# A nanobody against a Clostridiaceae thioesterase family protein

The starting design was a 124-residue nanobody that met its target, a thioesterase family protein from Clostridiaceae, through CDR1, CDR2, CDR3 and part of the framework. All structures and effects on binding described here came from a prediction model, and none was measured.

Target sequence: MELGMEHTSQFIVEEHHSAEFLGSGDLEVLATPALIAFLEKTCKDSIRPAMEKELTSVGIHIELDHLKASLIGAQIRCTSEVVAQEGKLIRFTVKAESNGSLIAQGKHTRAIVDRERFLAGLNK

Starting nanobody: DVQLVESGGGLVQPGGSLRLSCAYSGSISSDYDMDWYRQAPGKERELVAGIFRDKKDNADSTNYADSVKGRFTISRDSAKNTVYLQMNSLKPEDTAVYYCNASGLIGFRFFQYWGQGTQVTVSS

Folding the sequences together gives this model.
Amino acid sequence: MELGMEHTSQFIVEEHHSAEFLGSGDLEVLATPALIAFLEKTCKDSIRPAMEKELTSVGIHIELDHLKASLIGAQIRCTSEVVAQEGKLIRFTVKAESNGSLIAQGKHTRAIVDRERFLAGLNK
Amino acid sequence: DVQLVESGGGLVQPGGSLRLSCAYSGSISSDYDMDWYRQAPGKERELVAGIFRDKKDNADSTNYADSVKGRFTISRDSAKNTVYLQMNSLKPEDTAVYYCNASGLIGFRFFQYWGQGTQVTVSS
């Protein structure tokens, strides 16, 4: 992974992404945890091509300011940028935009791990 | 608590050899991955070689960056709590500060430790 590497993904807000559906709020608007999932997927996908098949990444930190609400049907553009690589840790800045407006921004950290060894360490 | 101390760096002519050592404190377990990274002036820190214990056969497995395959060898002496990097056929492009890194999972948390580094200079 190279510093400054960006990746962009697009998502459409569906009913099952709403706060009402997920139980994280009462309204039919994009839930904060669903937006976090969009942003995490964007980060995961950004670094996946550079990893050997035995490796994966796991999220270990997320912080997000959710600045504007989005209705069902809105198109959300998620952008990640790699800002540090510290051994097996990859640090990102993230943002989300809709209709030309910034709707969220934050930071995310992923650890690169061996899939089988990580799972073995969790169970036993 | 955890300490990594690199040694063995120095000035060497192209085509020469050096052996780096990384002594680690006894609180680092055999389950940690041990890696050598390097950082040349103006460049990002990059992985050079790694060694980890494969639980399937309880033996060490190694990996190398393409730029050093066939020239560098990583090894571990667990009785001395030391990891080595044997560097042969050195090139000016190998000039960098070399860092030892230990990483792994303890209690399902990811941990990572760095040494302070040792300078390797390949110059006529």
């Amino acid at each position: 992974m190279e510093l400054g590497m960006e990746h962009t993904s697009q998502f459409i807000v569906e009913e099952h992404h709403s706060a009402e559906f997920l139980g994280s709020g009462d309204l039919e608007v994009l839930a904060t945890p669903a937006l976090i999932a969009f942003l995490e997927k964007t980060c995961k996908d950004s670094i996946r091509p550079a990893m050997e098949k035995e490796l994966t990444s796991v999220g270990i930190h997320i912080e997000l300011d959710h600045l504007k609400a989005s209705l069902i049907g809105a198109q959300i553009r998620c952008t990640s940028e790699v800002v540090a690589q510290e051994g097996k840790l990859i640090r990102f800045t993230v943002k989300a935009e809709s209709n030309g407006s910034l709707i969220a921004q934050g930071k995310h950290t992923r650890a690169i791990v061996d899939r089988e060894r990580f799972l073995a360490g969790l169970n036993k | 608590d955890v300490q990594l101390v690199e040694s063995g760096g120095g000035l060497v002519q192209p085509g020469g050899s050096l052996r780096l050592s990384c002594a680690y404190s006894g609180s680092i377990s055999s389950d940690y991955d041990m890696d050598w990274y390097r950082q040349a002036p103006g460049k990002e820190r990059e992985l050079v070689a790694g060694i980890f214990r494969d639980k399937k056969d309880n033996a060490d497995s190694t990996n190398y960056a393409d730029s050093v395959k066939g020239r560098f060898t990583i090894s571990r002496d667990s009785a001395k709590n030391t990891v080595y990097l044997q560097m042969n056929s050195l090139k000016p492009e190998d000039t960098a500060v070399y860092y030892c890194n230990a990483s792994g999972l303890i209690g399902f948390r990811f941990f990572q430790y760095w040494g302070q580094g040792t300078q390797v200079t390949v110059s006529s």

Residues are numbered sequentially along each chain, with no antibody numbering scheme. In the starting pose, the binder's CDR1 residues D33 and D35 formed salt bridges with the target's K88, and D33 also paired with the target's R117, against which F52 of CDR2 rested.

In CDR3, S103 hydrogen-bonded to the target's K88, and Q112 to the backbone of E86 and K88. The same loop supplied hydrophobic contacts: L105 with the target's F118, F108 with L122, and F110 with K88, L89 and A111. From the framework, Y37 and W114 lay against the target's G87, and E44 against L3.

Each variant was built on and compared with the best design so far, called the reference.

## CDR3 beside the target's F118 and L122

The model said that F108->I, in CDR3, left the interface with the target about as strong as before. The phenylalanine had leaned on the target's L122, whereas the shorter, branched isoleucine found no consistent partner. That contact was apparently worth little in this pose. The starting design remained the reference.

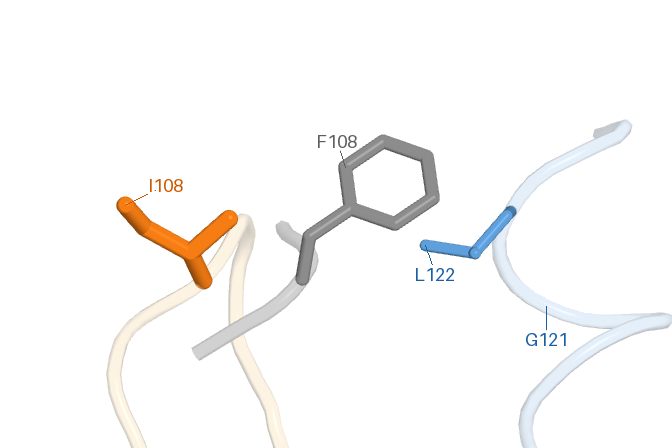
F108->I is shown near the target's G121 and L122, with the old side chain in gray, the new one in orange and target residues in blue. These views use one predicted model apiece and draw its polar contacts as dashes; the text counts only contacts that most of the models share.

L105->M, also in CDR3, gave a better predicted binder. Both side chains lay against the target's F118, and elsewhere Q112 lost its hydrogen bond to the K88 backbone, so the contacts alone did not explain the gain. Unbranched, flexible methionine may simply have fitted the aromatic ring more comfortably. This variant became the reference, and in it the binder's F108 also rested on F118.

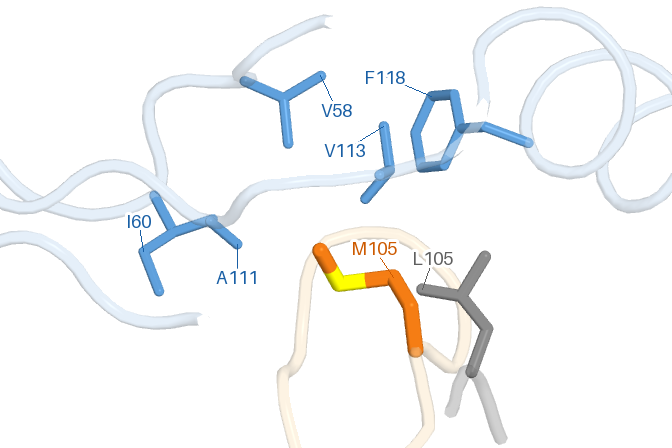
L105->M is shown with the target's V58, I60, A111, V113 and F118.

In this model, F52->Y and N58->Y in CDR2, together with F108->Y, appeared to leave the nanobody no better or worse at binding. Y52 kept the contact with the target's R117, Y108 kept the one with F118, and the binder's position 58 had no lasting contact either way. The added hydroxyls seemed to be tolerated without finding new partners. None of the substitutions was kept.

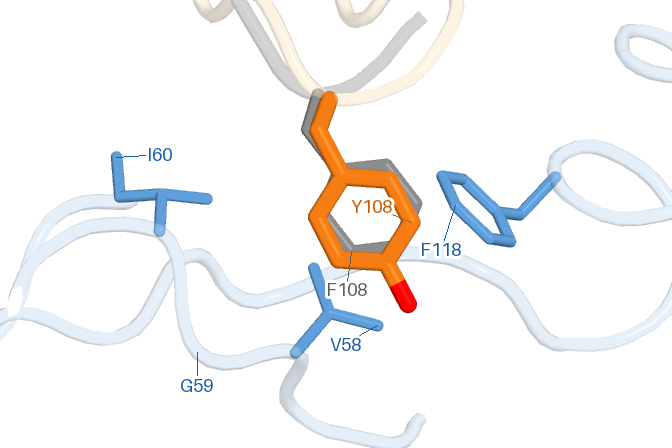
F108->Y is shown with the target's V58, G59, I60 and F118.

## Around the target's K88 and R117

For S103->Q in CDR3, the computed call was far worse. Serine had only grazed the target's K88 in the reference, and with glutamine the model could no longer place the binder reliably. Space beside this lysine may have been too tight for a longer side chain, even one capable of hydrogen bonding. The serine stayed.

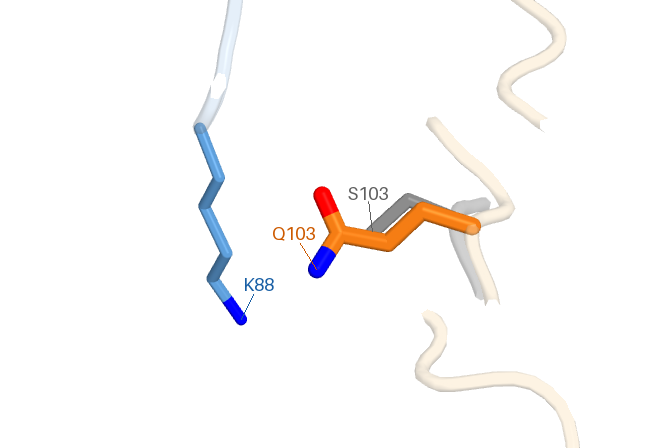
S103->Q is shown beside the target's K88.

The model said that D31->Y, K56->Q and F110->S, one in each CDR, greatly weakened the interface. In the reference, D31 had brushed the target's R117, K56 had formed a salt bridge with E116, and F110 had covered K88 and L89. The variant had no dependable pose and was dropped. Losing a charge pair or an aromatic contact could each have been costly, but their effects could not be separated.

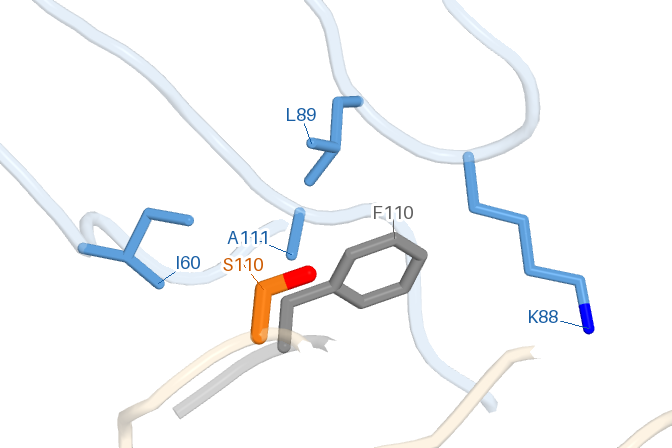
F110->S is shown with the target's I60, K88, L89 and A111.

D31->N with D35->K, both in CDR1, made a far worse predicted binder. D31 had been marginal to the target's R117, but D35 had been paired with K88, and the variant could not be positioned with confidence. Placing a lysine opposite a lysine would turn attraction into repulsion, which made D35->K the likelier cause, although it was not tested alone. Both aspartates were retained.

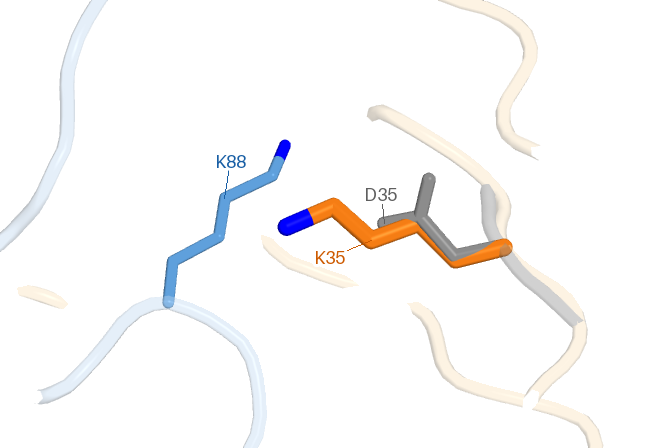
D35->K is shown near the target's K88, with the variant laid onto the earlier design's pose.

In this model, Y32->W in CDR1 appeared to leave the nanobody much worse at binding. The tyrosine had made no persistent contact with the target, yet tryptophan left the pose uncertain, so the contacts offered no explanation. Perhaps the larger ring disturbed the loop carrying D33 and D35. The reference was unchanged.

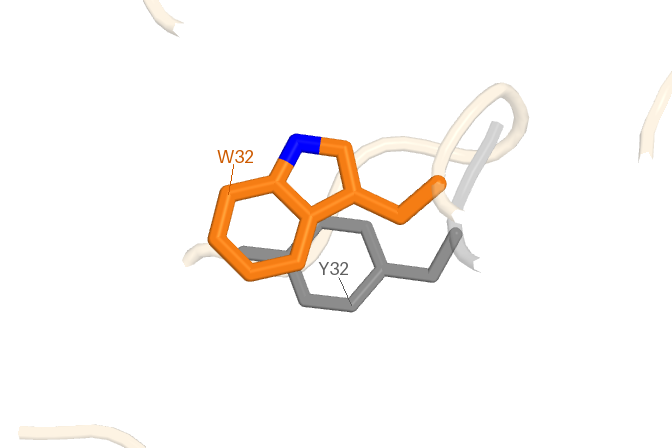
Y32->W is shown with no target residue close enough to be drawn.

On D33->W with F52->Y, the predicted verdict was far worse. D33 had bridged the target's K88 and R117, and F52 had lain along R117; the variant gave no trustworthy complex and was discarded. Since Y52 had been tolerated in an earlier combination, suspicion fell mainly on the tryptophan, which put a bulky, neutral ring where a small acid had served both positive charges.

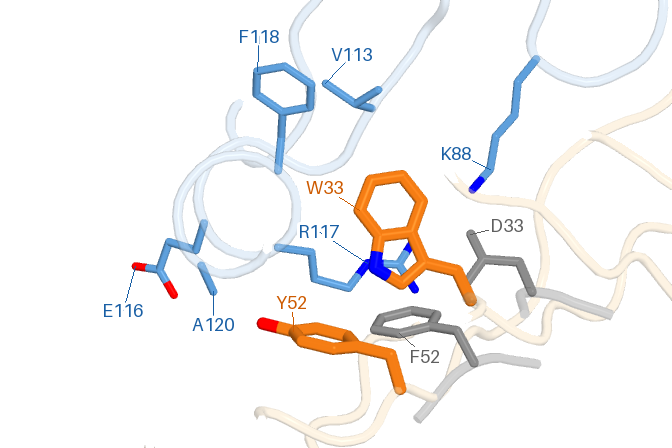
D33->W and F52->Y are shown with the target's K88, V113, E116, R117, F118 and A120.

## The target's E86 to L89 and the binder's aromatic contacts

The model said that D33->E, F108->Y and Q112->R together sharply weakened the interface. The original residues had engaged, respectively, the target's K88 and R117, its F118, and the backbone of E86. No reliable pose emerged, and the set was not kept. Glutamate preserved the charge but may have been too long for the salt bridges, while arginine brought positive charge close to K88. Either could have contributed.

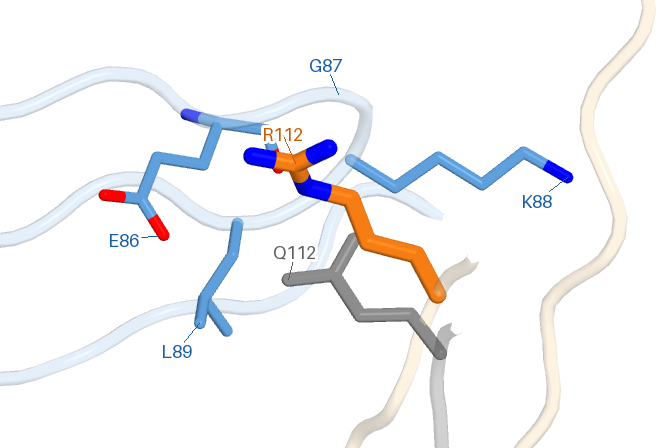
Q112->R is shown with the target's E86, G87, K88 and L89.

Q112->M alone, in CDR3, produced a worse predicted binder. Methionine exchanged the hydrogen bond to the target's E86 backbone for nonpolar contact with E86 and L89. The binder's W114 also reached E86, but F108 lost F118 and F110 lost K88. The glutamine amide probably helped to position CDR3 in a way that a hydrophobic side chain of similar length could not, and it was retained.

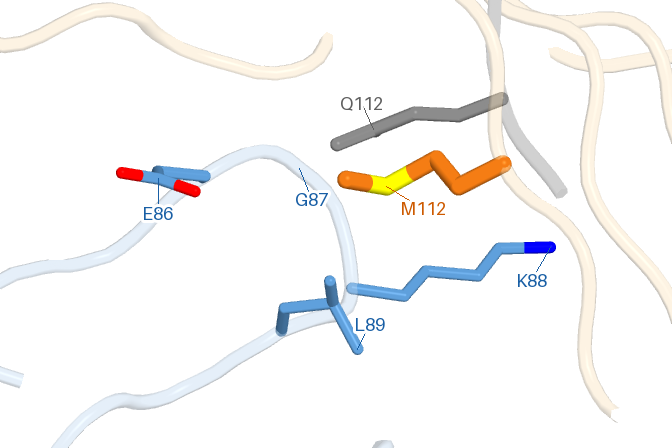
Q112->M is shown with the target's E86, G87, K88 and L89.

In this model, D35->N with F110->L appeared to make binding much poorer. D35 had paired with the target's K88 and F110 had lain over K88 and L89; afterward, the binder's placement was uncertain. Although both substitutions looked conservative, they removed a charge and a flat ring from around the same lysine, and either loss might have mattered. Neither was carried forward.

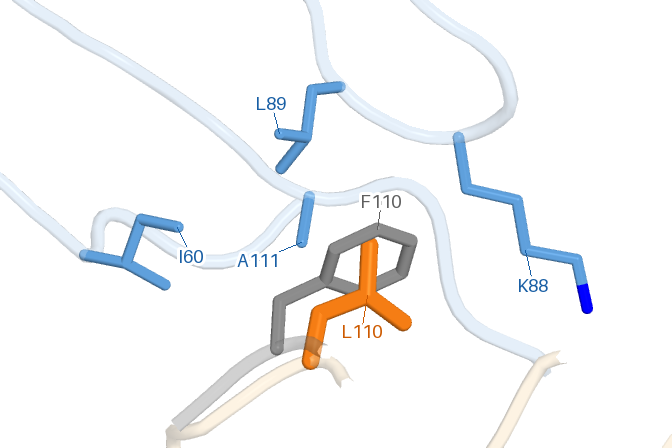
F110->L is shown with the target's I60, K88, L89 and A111.

For F52->L with F108->V, the model's call was far worse. The rings had rested on the target's R117 and F118, and their smaller aliphatic replacements yielded no convincing pose. Isoleucine had been tolerated at 108 in the starting design, which hinted that losing the ring beside the arginine mattered more, though the background had since changed. Both phenylalanines stayed.

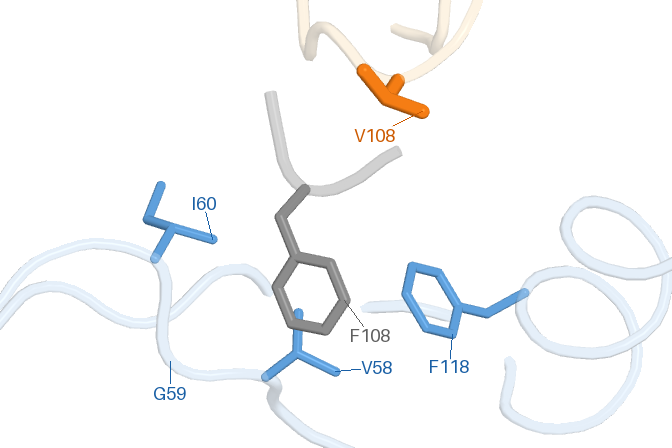
F108->V is shown with the target's V58, G59, I60 and F118, with the variant laid onto the earlier design's pose.

## CDR3 and the surface from the target's V58 to F118

The model said that G107->M, in CDR3, weakened the interface. Glycine had lightly touched the target's F118, whereas methionine had no regular partner. The binder's F108 moved from F118 to L122, D31 gained a salt bridge with the target's K124, and Q112 regained its bond to the K88 backbone. These additions evidently did not compensate, and a side chain at 107 may have altered the turn of the loop. Glycine was kept.

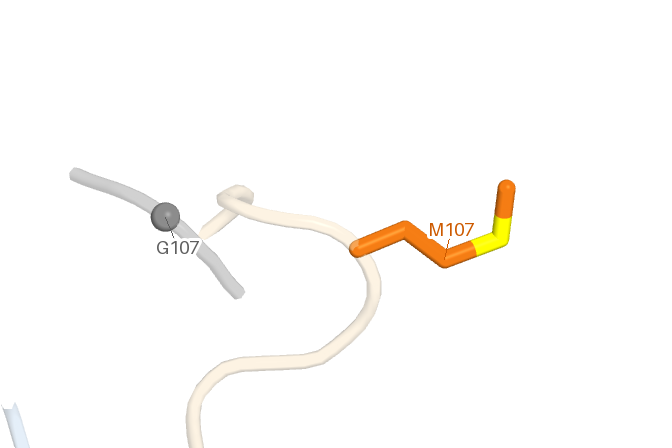
G107->M is shown with the old binder laid onto the new pose and no target residue close enough to be drawn.

G104->R with I106->T, both in CDR3, gave a better predicted binder. Neither position contacted the target consistently before or after, but the binder's M105 now reached the target's A111, and F108 reached V58. The effect was plausibly indirect, through a loop shape that seated those neighbors better. The pair went into the new reference, with neither substitution credited alone.

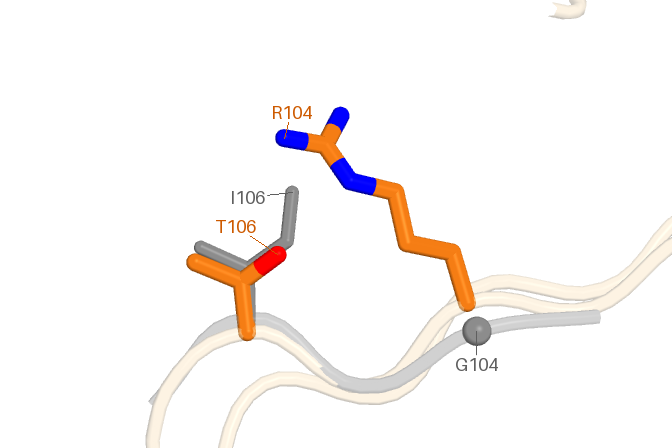
G104->R and I106->T are shown with no target residue close enough to be drawn.

In this model, D57->T in CDR2, with F108->Y and F111->D in CDR3, appeared to improve binding. The binder's positions 57 and 111 had no sustained target contact in either form. Y108 kept the target's V58 and F118 and extended onto the strand residues G59 and I60. That broader footprint was a reasonable explanation, but tyrosine had brought no gain in an earlier combination, so the remodeled loop or the accompanying substitutions may have been needed. All three entered the reference.

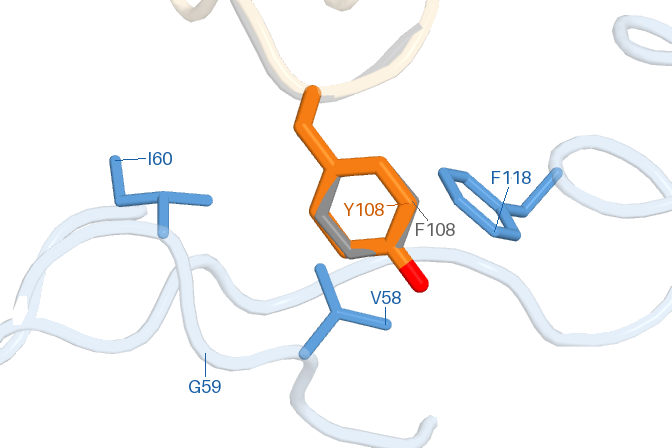
F108->Y is shown with the target's V58, G59, I60 and F118.

On F52->V, G107->Y and Y108->F, the computed verdict was far worse. V52 still touched the target's R117 and Y107 found L122, but position 108 lost its whole patch of V58, G59, I60 and F118. The binder's M105 traded the target's A111 for V113, while F110 picked up A111. As with methionine at 107, replacing glycine coincided with residue 108 leaving F118, suggesting a displaced loop, though the other substitutions may have shared the blame. The variant was set aside.

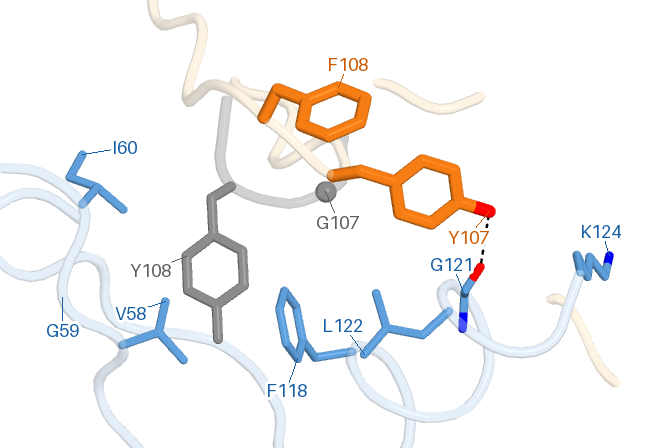
Y108->F and G107->Y are shown with the target's V58, G59, I60, F118, G121, L122 and K124.

The model said that F110->G, in CDR3, severely weakened the interface. The ring had covered the target's K88 and L89, and without it no credible pose remained. This single substitution showed that position 110 mattered in its own right, probably by burying L89 and the aliphatic stem of the lysine, though glycine may also have loosened the loop. The reference stood.

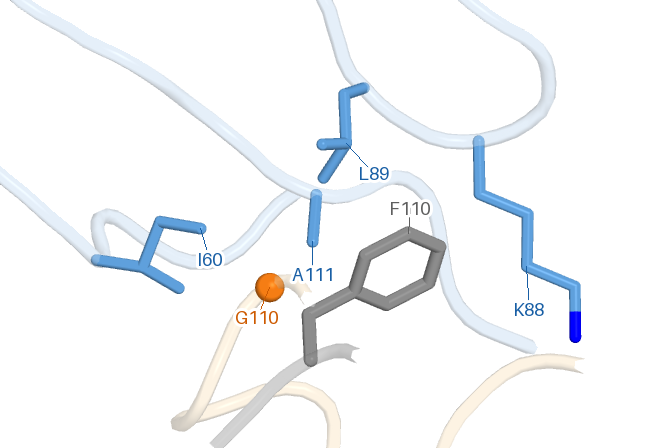
F110->G is shown with the target's I60, K88, L89 and A111.

## The resulting complex

The best design overall carried D57->T, G104->R, L105->M, I106->T, F108->Y and F111->D. It was predicted to bind far better than the starting design, with a confidently modeled interface.

Final nanobody: DVQLVESGGGLVQPGGSLRLSCAYSGSISSDYDMDWYRQAPGKERELVAGIFRDKKTNADSTNYADSVKGRFTISRDSAKNTVYLQMNSLKPEDTAVYYCNASRMTGYRFDQYWGQGTQVTVSS

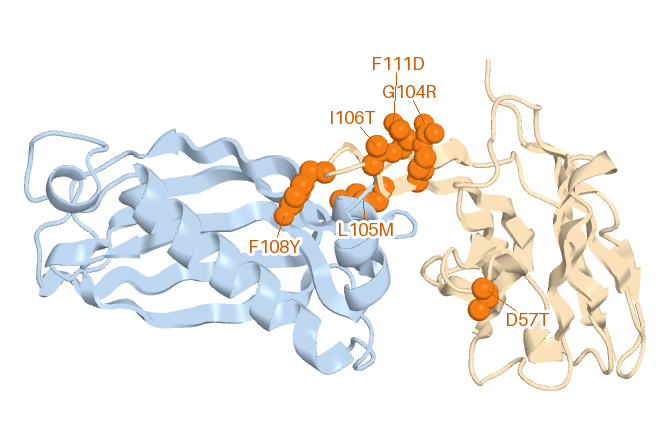
The whole final complex is shown with the target in pale blue, the binder in pale orange and the side chains that differ from the start as orange spheres.

## What this target wants from a binder

The predictions favored short acidic side chains facing the target's K88 and R117, supplied by D33 and D35, with a small polar S103 and an aromatic F110 beside K88. They also favored Q112 for its hydrogen bond to the target's E86 backbone. An aromatic at 52 against R117 and K56 opposite E116 belonged to the best interface, although neither was varied alone. The framework contacts of Y37, E44 and W114 persisted but went untested.

On the hydrophobic side, the model preferred M105 against the target's A111 and F118, and Y108 across V58, G59, I60 and F118, in a loop that kept G107 and carried R104 and T106. Contact with the target's L122 seemed a poor replacement for that patch.

The predictions argued against enlarging the binder's residues 32, 103 or 107, removing the ring at 110, or replacing the amide at 112 with a hydrophobic group. Every combination that altered D33 or D35 also fared far worse, so the modeled preference was to preserve the charged contacts around the target's K88 and refine the fit of CDR3 beside them.